# Side-chain swaps in a minibinder against a GCN5 family acetyltransferase

The starting design is a 76-residue minibinder whose three helices lie against a GCN5 family acetyltransferase.

Target: MLRIETLSKTHNRKQFDCGNESLNRYLQQTARQHTDKGIARTFVLINDAKPSNILGFLTLIVCEIQTDELPVPFAKKYPRIAPAAKLARLAVSKDWQRQGLGKLMMTDAIQRVISISQNVGIIGFLVDAKDETAKRYYQRYGFIEFSVLLLKLFLPIDTLRKALQGVPRPKSILGSLFK

Starting design: DLEEFLRKVFEKITPKGLLGFLLRALEAFNEYIAEKGKNYSDEELKELYRIFFKVHDEEMEKRRKKEKKKEEKKEE

Co-folded model of the target and the binder:
Amino acid sequence: MLRIETLSKTHNRKQFDCGNESLNRYLQQTARQHTDKGIARTFVLINDAKPSNILGFLTLIVCEIQTDELPVPFAKKYPRIAPAAKLARLAVSKDWQRQGLGKLMMTDAIQRVISISQNVGIIGFLVDAKDETAKRYYQRYGFIEFSVLLLKLFLPIDTLRKALQGVPRPKSILGSLFK
Amino acid sequence: DLEEFLRKVFEKITPKGLLGFLLRALEAFNEYIAEKGKNYSDEELKELYRIFFKVHDEEMEKRRKKEKKKEEKKEE
Repeated sequence: MLRIETLSKTHNRKQFDCGNESLNRYLQQTARQHTDKGIARTFVLINDAKPSNILGFLTLIVCEIQTDELPVPFAKKYPRIAPAAKLARLAVSKDWQRQGLGKLMMTDAIQRVISISQNVGIIGFLVDAKDETAKRYYQRYGFIEFSVLLLKLFLPIDTLRKALQGVPRPKSILGSLFK
Repeated sequence: DLEEFLRKVFEKITPKGLLGFLLRALEAFNEYIAEKGKNYSDEELKELYRIFFKVHDEEMEKRRKKEKKKEEKKEE
């Protein structure tokens, strides 16, 4: 089955190719150093049957945002500078692209941000969309655009926390279908 | 048929918004795959997730349209 786990020495970074050399080089040369220094956290998507083979990766960081760059209704809620989590990098191996794995990894990132928010103060989750198609995808899930930087998107922590309220757990859903 | 099974699962997921729907739908699917206890090949996993996201995206569009119509009625 597919699993997302912390990048470690057991993963083969040298052969990873997502078609973007900047992202390839980051995984190959920088990601572990950044983890060791506490600058970032990188997670890899693997198949348990071939656990050294990296199918994709994502990188999470913390950052500060200038909240006056958000639309006015949201900017009023926060101090002018506030902490947030950011999806700094998201890449899928060429061999696995167009199978929805970018969405799978985004979902994992969102769940990690929800978990982080339980223990540290952050106001939400940032992504940079590479184009308008990616932007529309993020907006379906409640990401809002910044007022000036239209490909920069923000998901408020309140939206994240409310997303799961009153929704049955997976075990309950599956149990009702098999009875 | 996997598509029909997924549609039944999605019918039981009633979150307030589309984000909660995505998170719970994917959790249920991953638990379903894990309960099968099978070592899936790369090609099998590609097809399983392709089908999941196909059906999920269709359901997302249905829910988006219902929400849009509901908001239009409030404005009238």

The binder's helix 1 rests on the target's I173, L177 and F178. Helix 2 sets L19, L22, L23 and L26 against a largely nonpolar target surface that includes L104, T107, I110, Y141 and L164. Helix 3 runs from the target's N47 and W96 past G100 and K103 to Y141.

All structures, and all judgments of whether binding rises, falls or holds, are computed rather than measured. Each trial modifies the incumbent, the best design so far, and is compared with it.

## Trial 1: S41G

The predicted consequence of S41G is preserved binding. This binder loop position only grazes the target's N47, with or without a side chain, so the serine appears to contribute little. The starting design remains the incumbent.

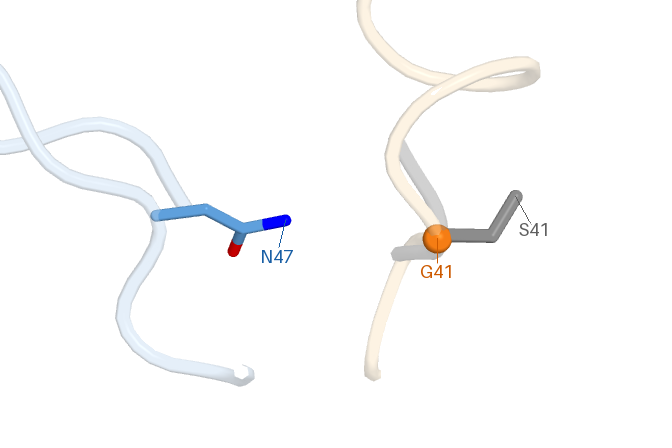
S41G near the target's N47, with the old side chain gray, the new one orange and target residues blue. Dashes in these pictures mark polar contacts in a single prediction; the discussion ignores those that don't recur across predictions.

## Trial 2: L23M/L45H

According to the structural model, L23M/L45H decreases binding and is dropped. On helix 2, M23 keeps leucine's contacts with the target's T107, I110, Q111 and L164. On helix 3, H45 retains the target's M1, L2 and W96 but loses N47. A polar ring may suit that greasy patch poorly, though either swap could be responsible.

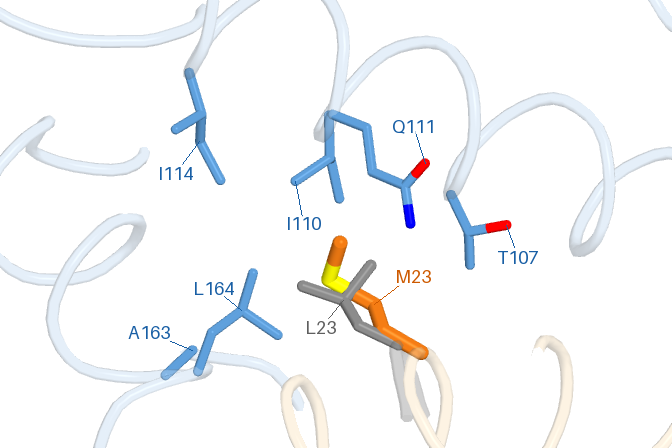
L23M with the target's T107, I110, Q111 and L164.

## Trial 3: N30Q/F53W

In comparison to the incumbent, the binder carrying N30Q/F53W shows a predicted gain in affinity and takes its place. Binder position 30 skims the target's M1 and L104 before and after. W53 keeps phenylalanine's contacts with the target's G100, K103 and L104, and its indole NH can donate the new hydrogen bond to the G100 backbone. The binder's R24 also gains hydrogen bonds to the target backbone at V167 and P168. Tryptophan is a plausible contributor, but the pairing leaves credit unassigned.

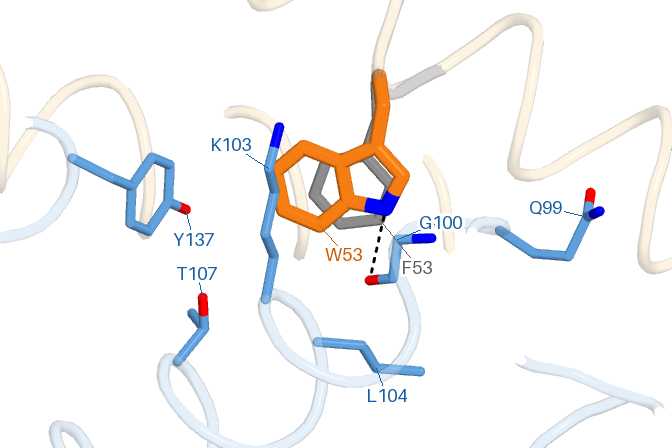
F53W beside the target's G100, K103 and L104.

## Trial 4: E27Q

For predicted binding, E27Q is neutral. In the incumbent, E27 on helix 2 forms a salt bridge with the target's R169 and leans on P170. Uncharged glutamine gives up the bridge and only brushes P170, which suggests the ion pair is dispensable. E27 stays.

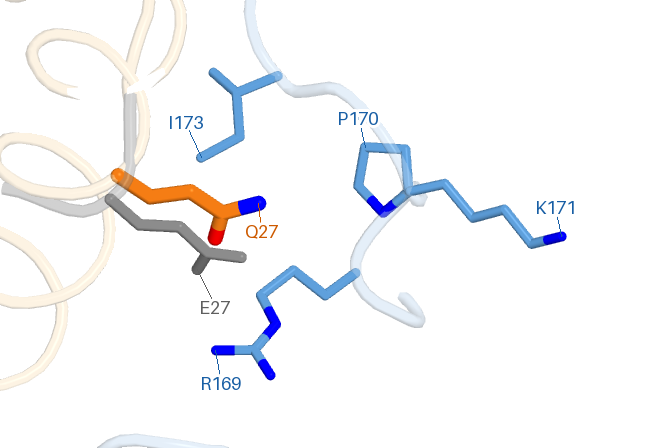
E27Q near the target's R169 and P170.

## Trial 5: L23Y

For the L23Y variant, computed affinity stays level. Tyrosine keeps leucine's contacts with the target's Q111 and L164, reaches T107, and hydrogen-bonds to the backbone of T107 and Q111. However, the binder settles differently, and helix 1 loses contacts with the target's I173, L174 and L177. Gains and losses may cancel, and L23 is retained.

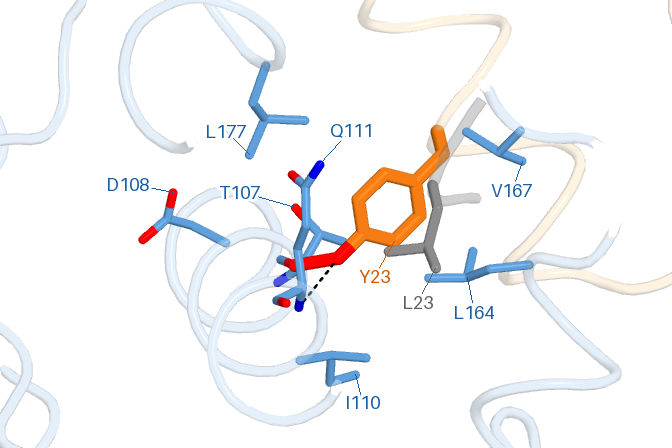
L23Y among the target's T107, Q111 and L164.

## Trial 6: E31Q

The modelled consequence of E31Q is unchanged binding. Both side chains rest against the target's P170 from helix 2, a contact that presumably needs no charge. The swap is not adopted.

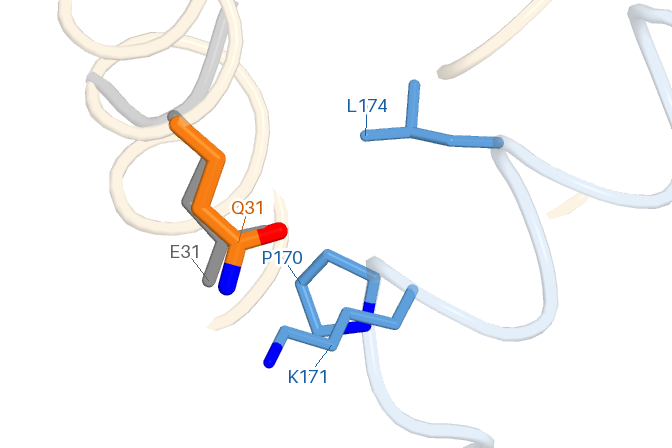
E31Q beside the target's P170, K171 and L174.

## Trial 7: Y32E

According to the structural model, Y32E leaves binding unaffected. The helix 2 tyrosine lies at the fringe of the target's L174 and F178, and glutamate makes no lasting contact. So light a touch seems cheap to lose. The incumbent stands.

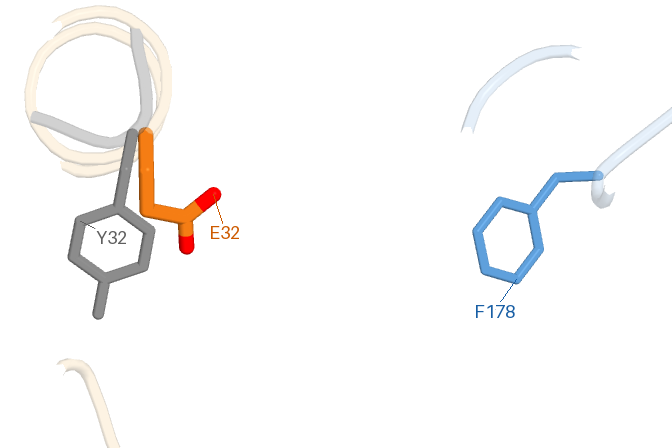
Y32E near the target's F178.

## Trial 8: Q30I

Compared with the incumbent, the binder carrying Q30I shows a predicted loss of affinity. Isoleucine still grazes the target's M1 but no longer L104, and the binder's L22 loses the target's T107. These small differences do not clearly explain the result. Q30 stays.

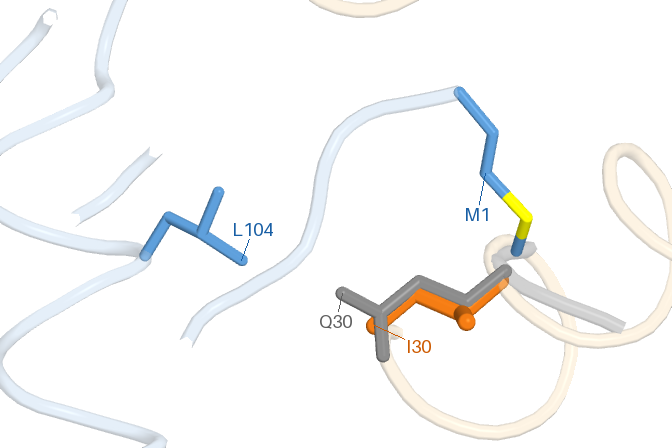
Q30I with the target's M1 and L104.

## Trial 9: M60A

For predicted binding, M60A is beneficial, and the variant becomes the incumbent. Methionine on helix 3 lies against the target's Y141, whereas alanine only skims R140 and Y141. Meanwhile, the binder's neighboring E61 gains a salt bridge with the target's R140. Removing bulk may let these charges approach, so a side chain that makes contact is not necessarily helping.

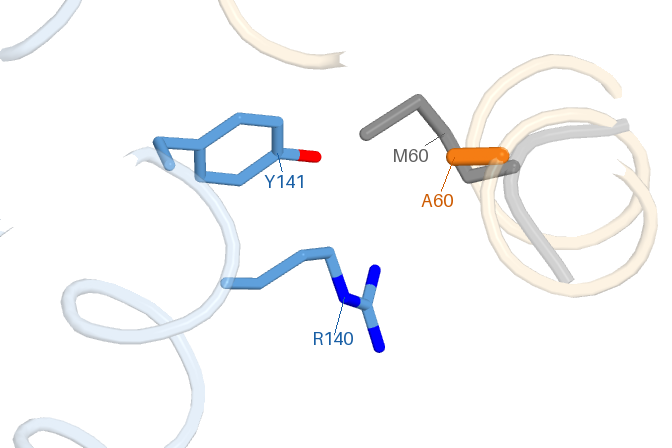
M60A beside the target's R140 and Y141.

## Trial 10: R24E/E27Q

For the R24E/E27Q variant, predicted affinity falls, and the pair is discarded. The binder's R24 sits near the like-charged target R169, so reversing its charge might seem attractive. Yet E24 trades arginine's contacts with the target's L164 and V167 for P168, while Q27 forfeits the R169 salt bridge. Because E27Q alone was neutral in the previous incumbent, suspicion falls on R24E, perhaps through loss of arginine's long aliphatic stem.

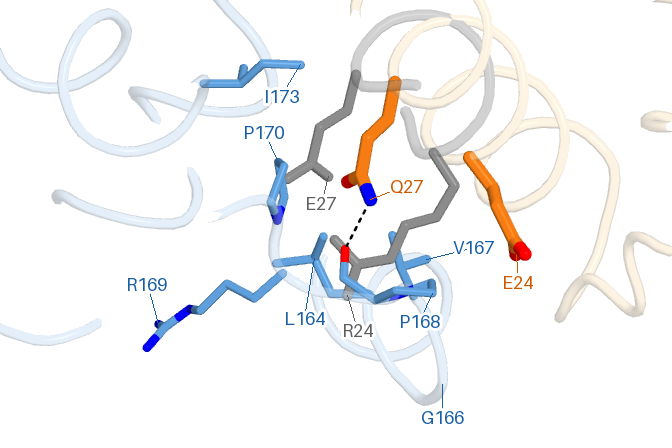
R24E/E27Q along the target's L164, V167, P168, R169 and P170.

## Trial 11: L19H/Y32H

The predicted consequence of L19H/Y32H is greatly weakened binding, so neither swap is kept. The binder's L19 nestles among the target's I110, Y141, L160 and A163. Histidine reaches T107 but loses L160 and A163, while H32 lets go of the target's F178. Position 32 tolerated glutamate earlier, so a polar ring in the hydrophobic pocket around position 19 is the likelier cause.

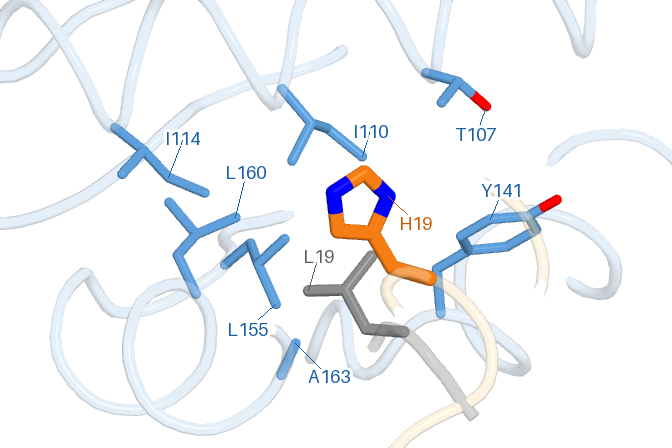
L19H among the target's T107, I110, Y141, L160 and A163.

## Trial 12: D57L

According to the structural model, D57L leaves binding about the same. Helix 3 exchanges a salt bridge with the target's K103 for nonpolar contact with Y137, and the binder's H56 gains a hydrogen bond to the target's Y141. The trade appears even, and D57 is retained.

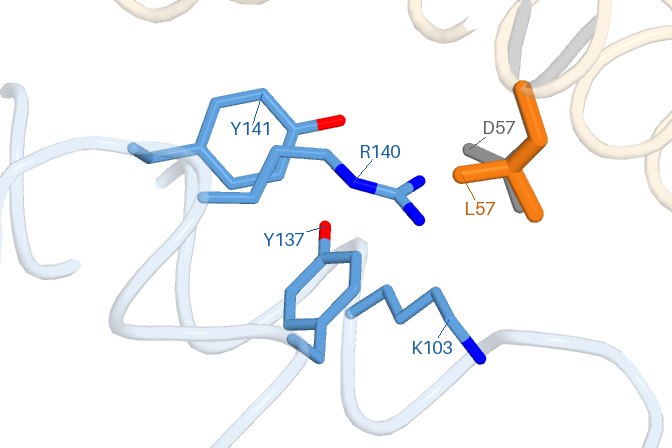
D57L near the target's K103, Y137 and Y141.

## Trial 13: L18W/Y40H

Relative to the incumbent, the binder carrying L18W/Y40H shows a large predicted loss of affinity and is set aside. On helix 2, L18 lies against the target's R140 and Y141, but tryptophan only grazes R140, and the binder's E61 loses its bridge to that arginine. In the loop, H40 preserves the backbone hydrogen bond to the target's N47. The contacts point toward excess bulk at position 18, although neither swap is tested alone.

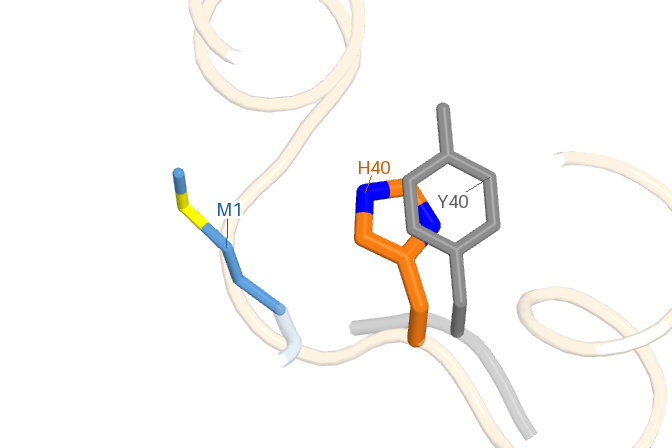
Y40H near the target's M1.

## Trial 14: W53Y

For predicted binding, W53Y is detrimental. Tyrosine hydrogen-bonds to the target backbone at both G100 and L104, but loses tryptophan's packing against L104. The binder's L19 also slips from the target's I110 and L160. The added hydrogen bond apparently cannot replace the fit of the larger ring, so W53 stays.

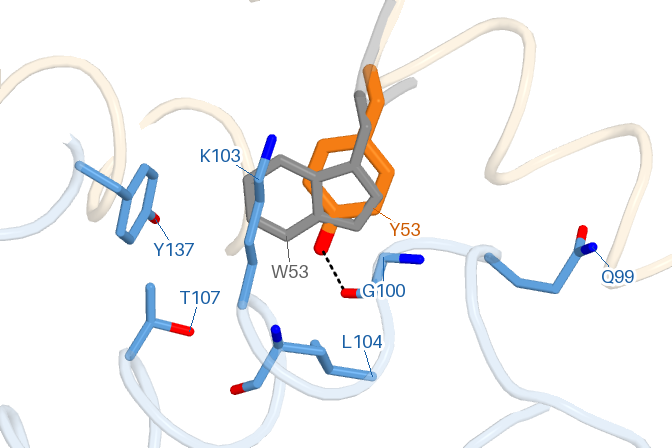
W53Y with the target's G100, K103 and L104.

## Trial 15: L19T/D42M

For the L19T/D42M variant, computed affinity falls steeply, and the incumbent holds. T19 hydrogen-bonds to the backbone of the target's Y141 but gives up all of leucine's pocket packing. On helix 3, M42 touches the target's N47, L55 and W96, at the cost of aspartate's hydrogen bond to N47 and salt bridge with K50. Either change could hurt, though the result again fits a need for hydrophobic filling at position 19.

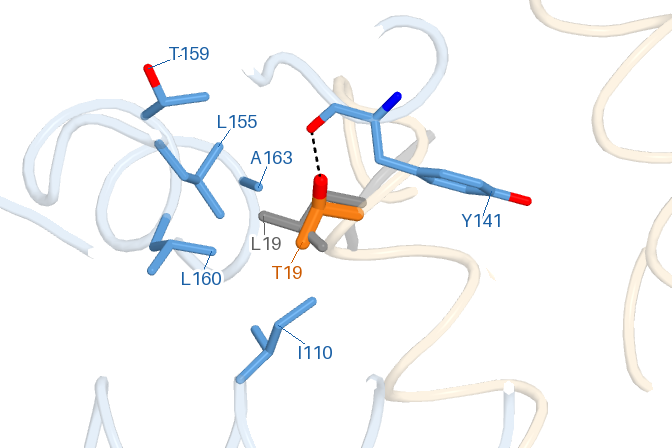
L19T among the target's I110, Y141, L160 and A163.

## Trial 16: A28E/R50H

The modelled consequence of A28E/R50H is weakened binding, and both swaps are dropped. The binder's A28 sits against the target's P170, a contact glutamate does not sustain. Binder position 50 skims the target's Q99 either way. The binder's L23 and R24 both lose the target's L164, so a larger, charged residue at 28 may unsettle helix 2, though its effect is not isolated.

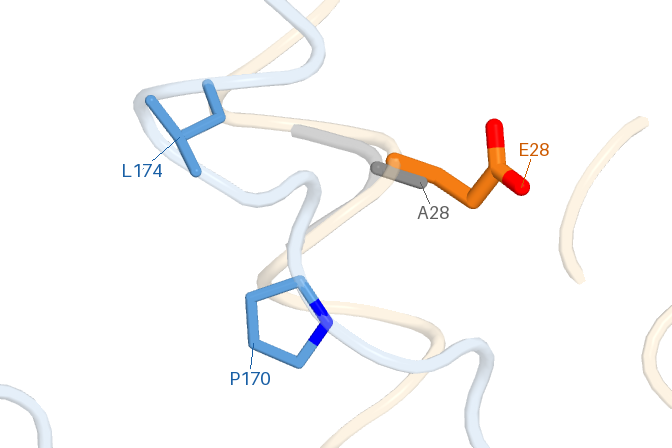
A28E near the target's P170 and L174.

## Trial 17: W53Q

According to the structural model, W53Q greatly decreases binding. Glutamine keeps the hydrogen bond to the target's G100 backbone but loses contact with K103 and L104. Tryptophan, tyrosine and glutamine all make that bond, so their ranking more likely reflects how well each covers the surrounding surface. W53 is retained.

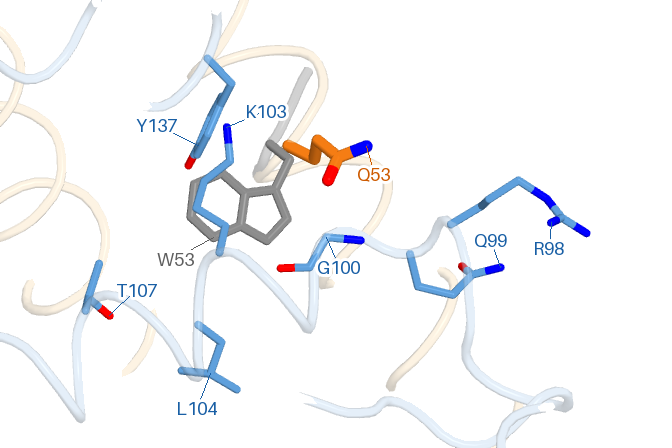
W53Q beside the target's G100, K103 and L104.

## Trial 18: L26V/Q30N

In comparison to the incumbent, the binder carrying L26V/Q30N shows no appreciable change in predicted affinity and is not adopted. Both shorter helix 2 side chains withdraw from the target's L104, while V26 keeps T107 and N30 still grazes M1. Tolerance of asparagine at 30 hints that F53W mattered more in trial 3.

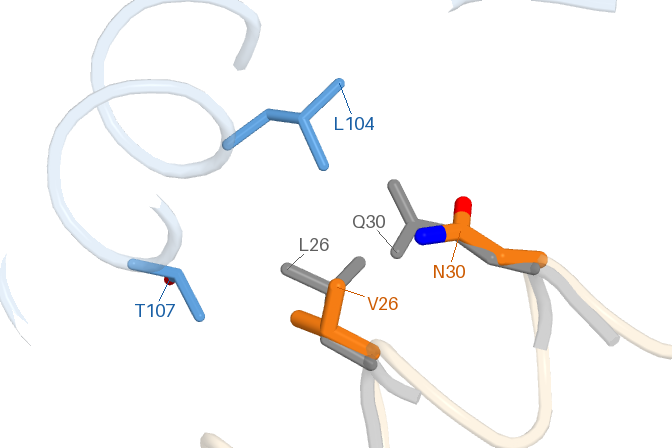
L26V/Q30N near the target's L104 and T107.

## The resulting design

The best design carries N30Q/F53W/M60A and is predicted to bind far better than the start, with a confidently modelled interface.

Final design: DLEEFLRKVFEKITPKGLLGFLLRALEAFQEYIAEKGKNYSDEELKELYRIFWKVHDEEAEKRRKKEKKKEEKKEE

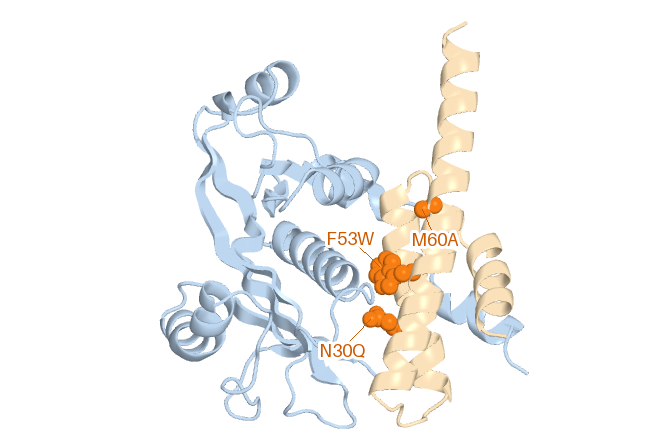
The final complex, with the target pale blue, the binder pale orange and side chains that differ from the start as orange spheres.

## What this target wants

The predictions favor a large aromatic at binder position 53, with tryptophan the best tried, covering the target's G100, K103 and L104. They also appear to favor leucine at 19, in the pocket formed by the target's I110, Y141, L160 and A163, although that evidence comes from paired swaps. At binder position 60 they prefer alanine to methionine, probably because it leaves E61 room to pair with the target's R140.

More tentatively, they favor keeping the binder's L18, R24, A28, D42 and L45, each replaced only within a pair that lowered predicted binding. Binder positions 23, 27, 31, 32, 41 and 57 each tolerate a swap, and position 30 appears to accept either amide but not isoleucine.

The main thing to avoid is trading close nonpolar packing for polar contact. In these models, the salt bridges made by the binder's E27 and D57 can each be given up, whereas hydrogen bonds at 19 or 53 do not rescue a design that has lost its packing there.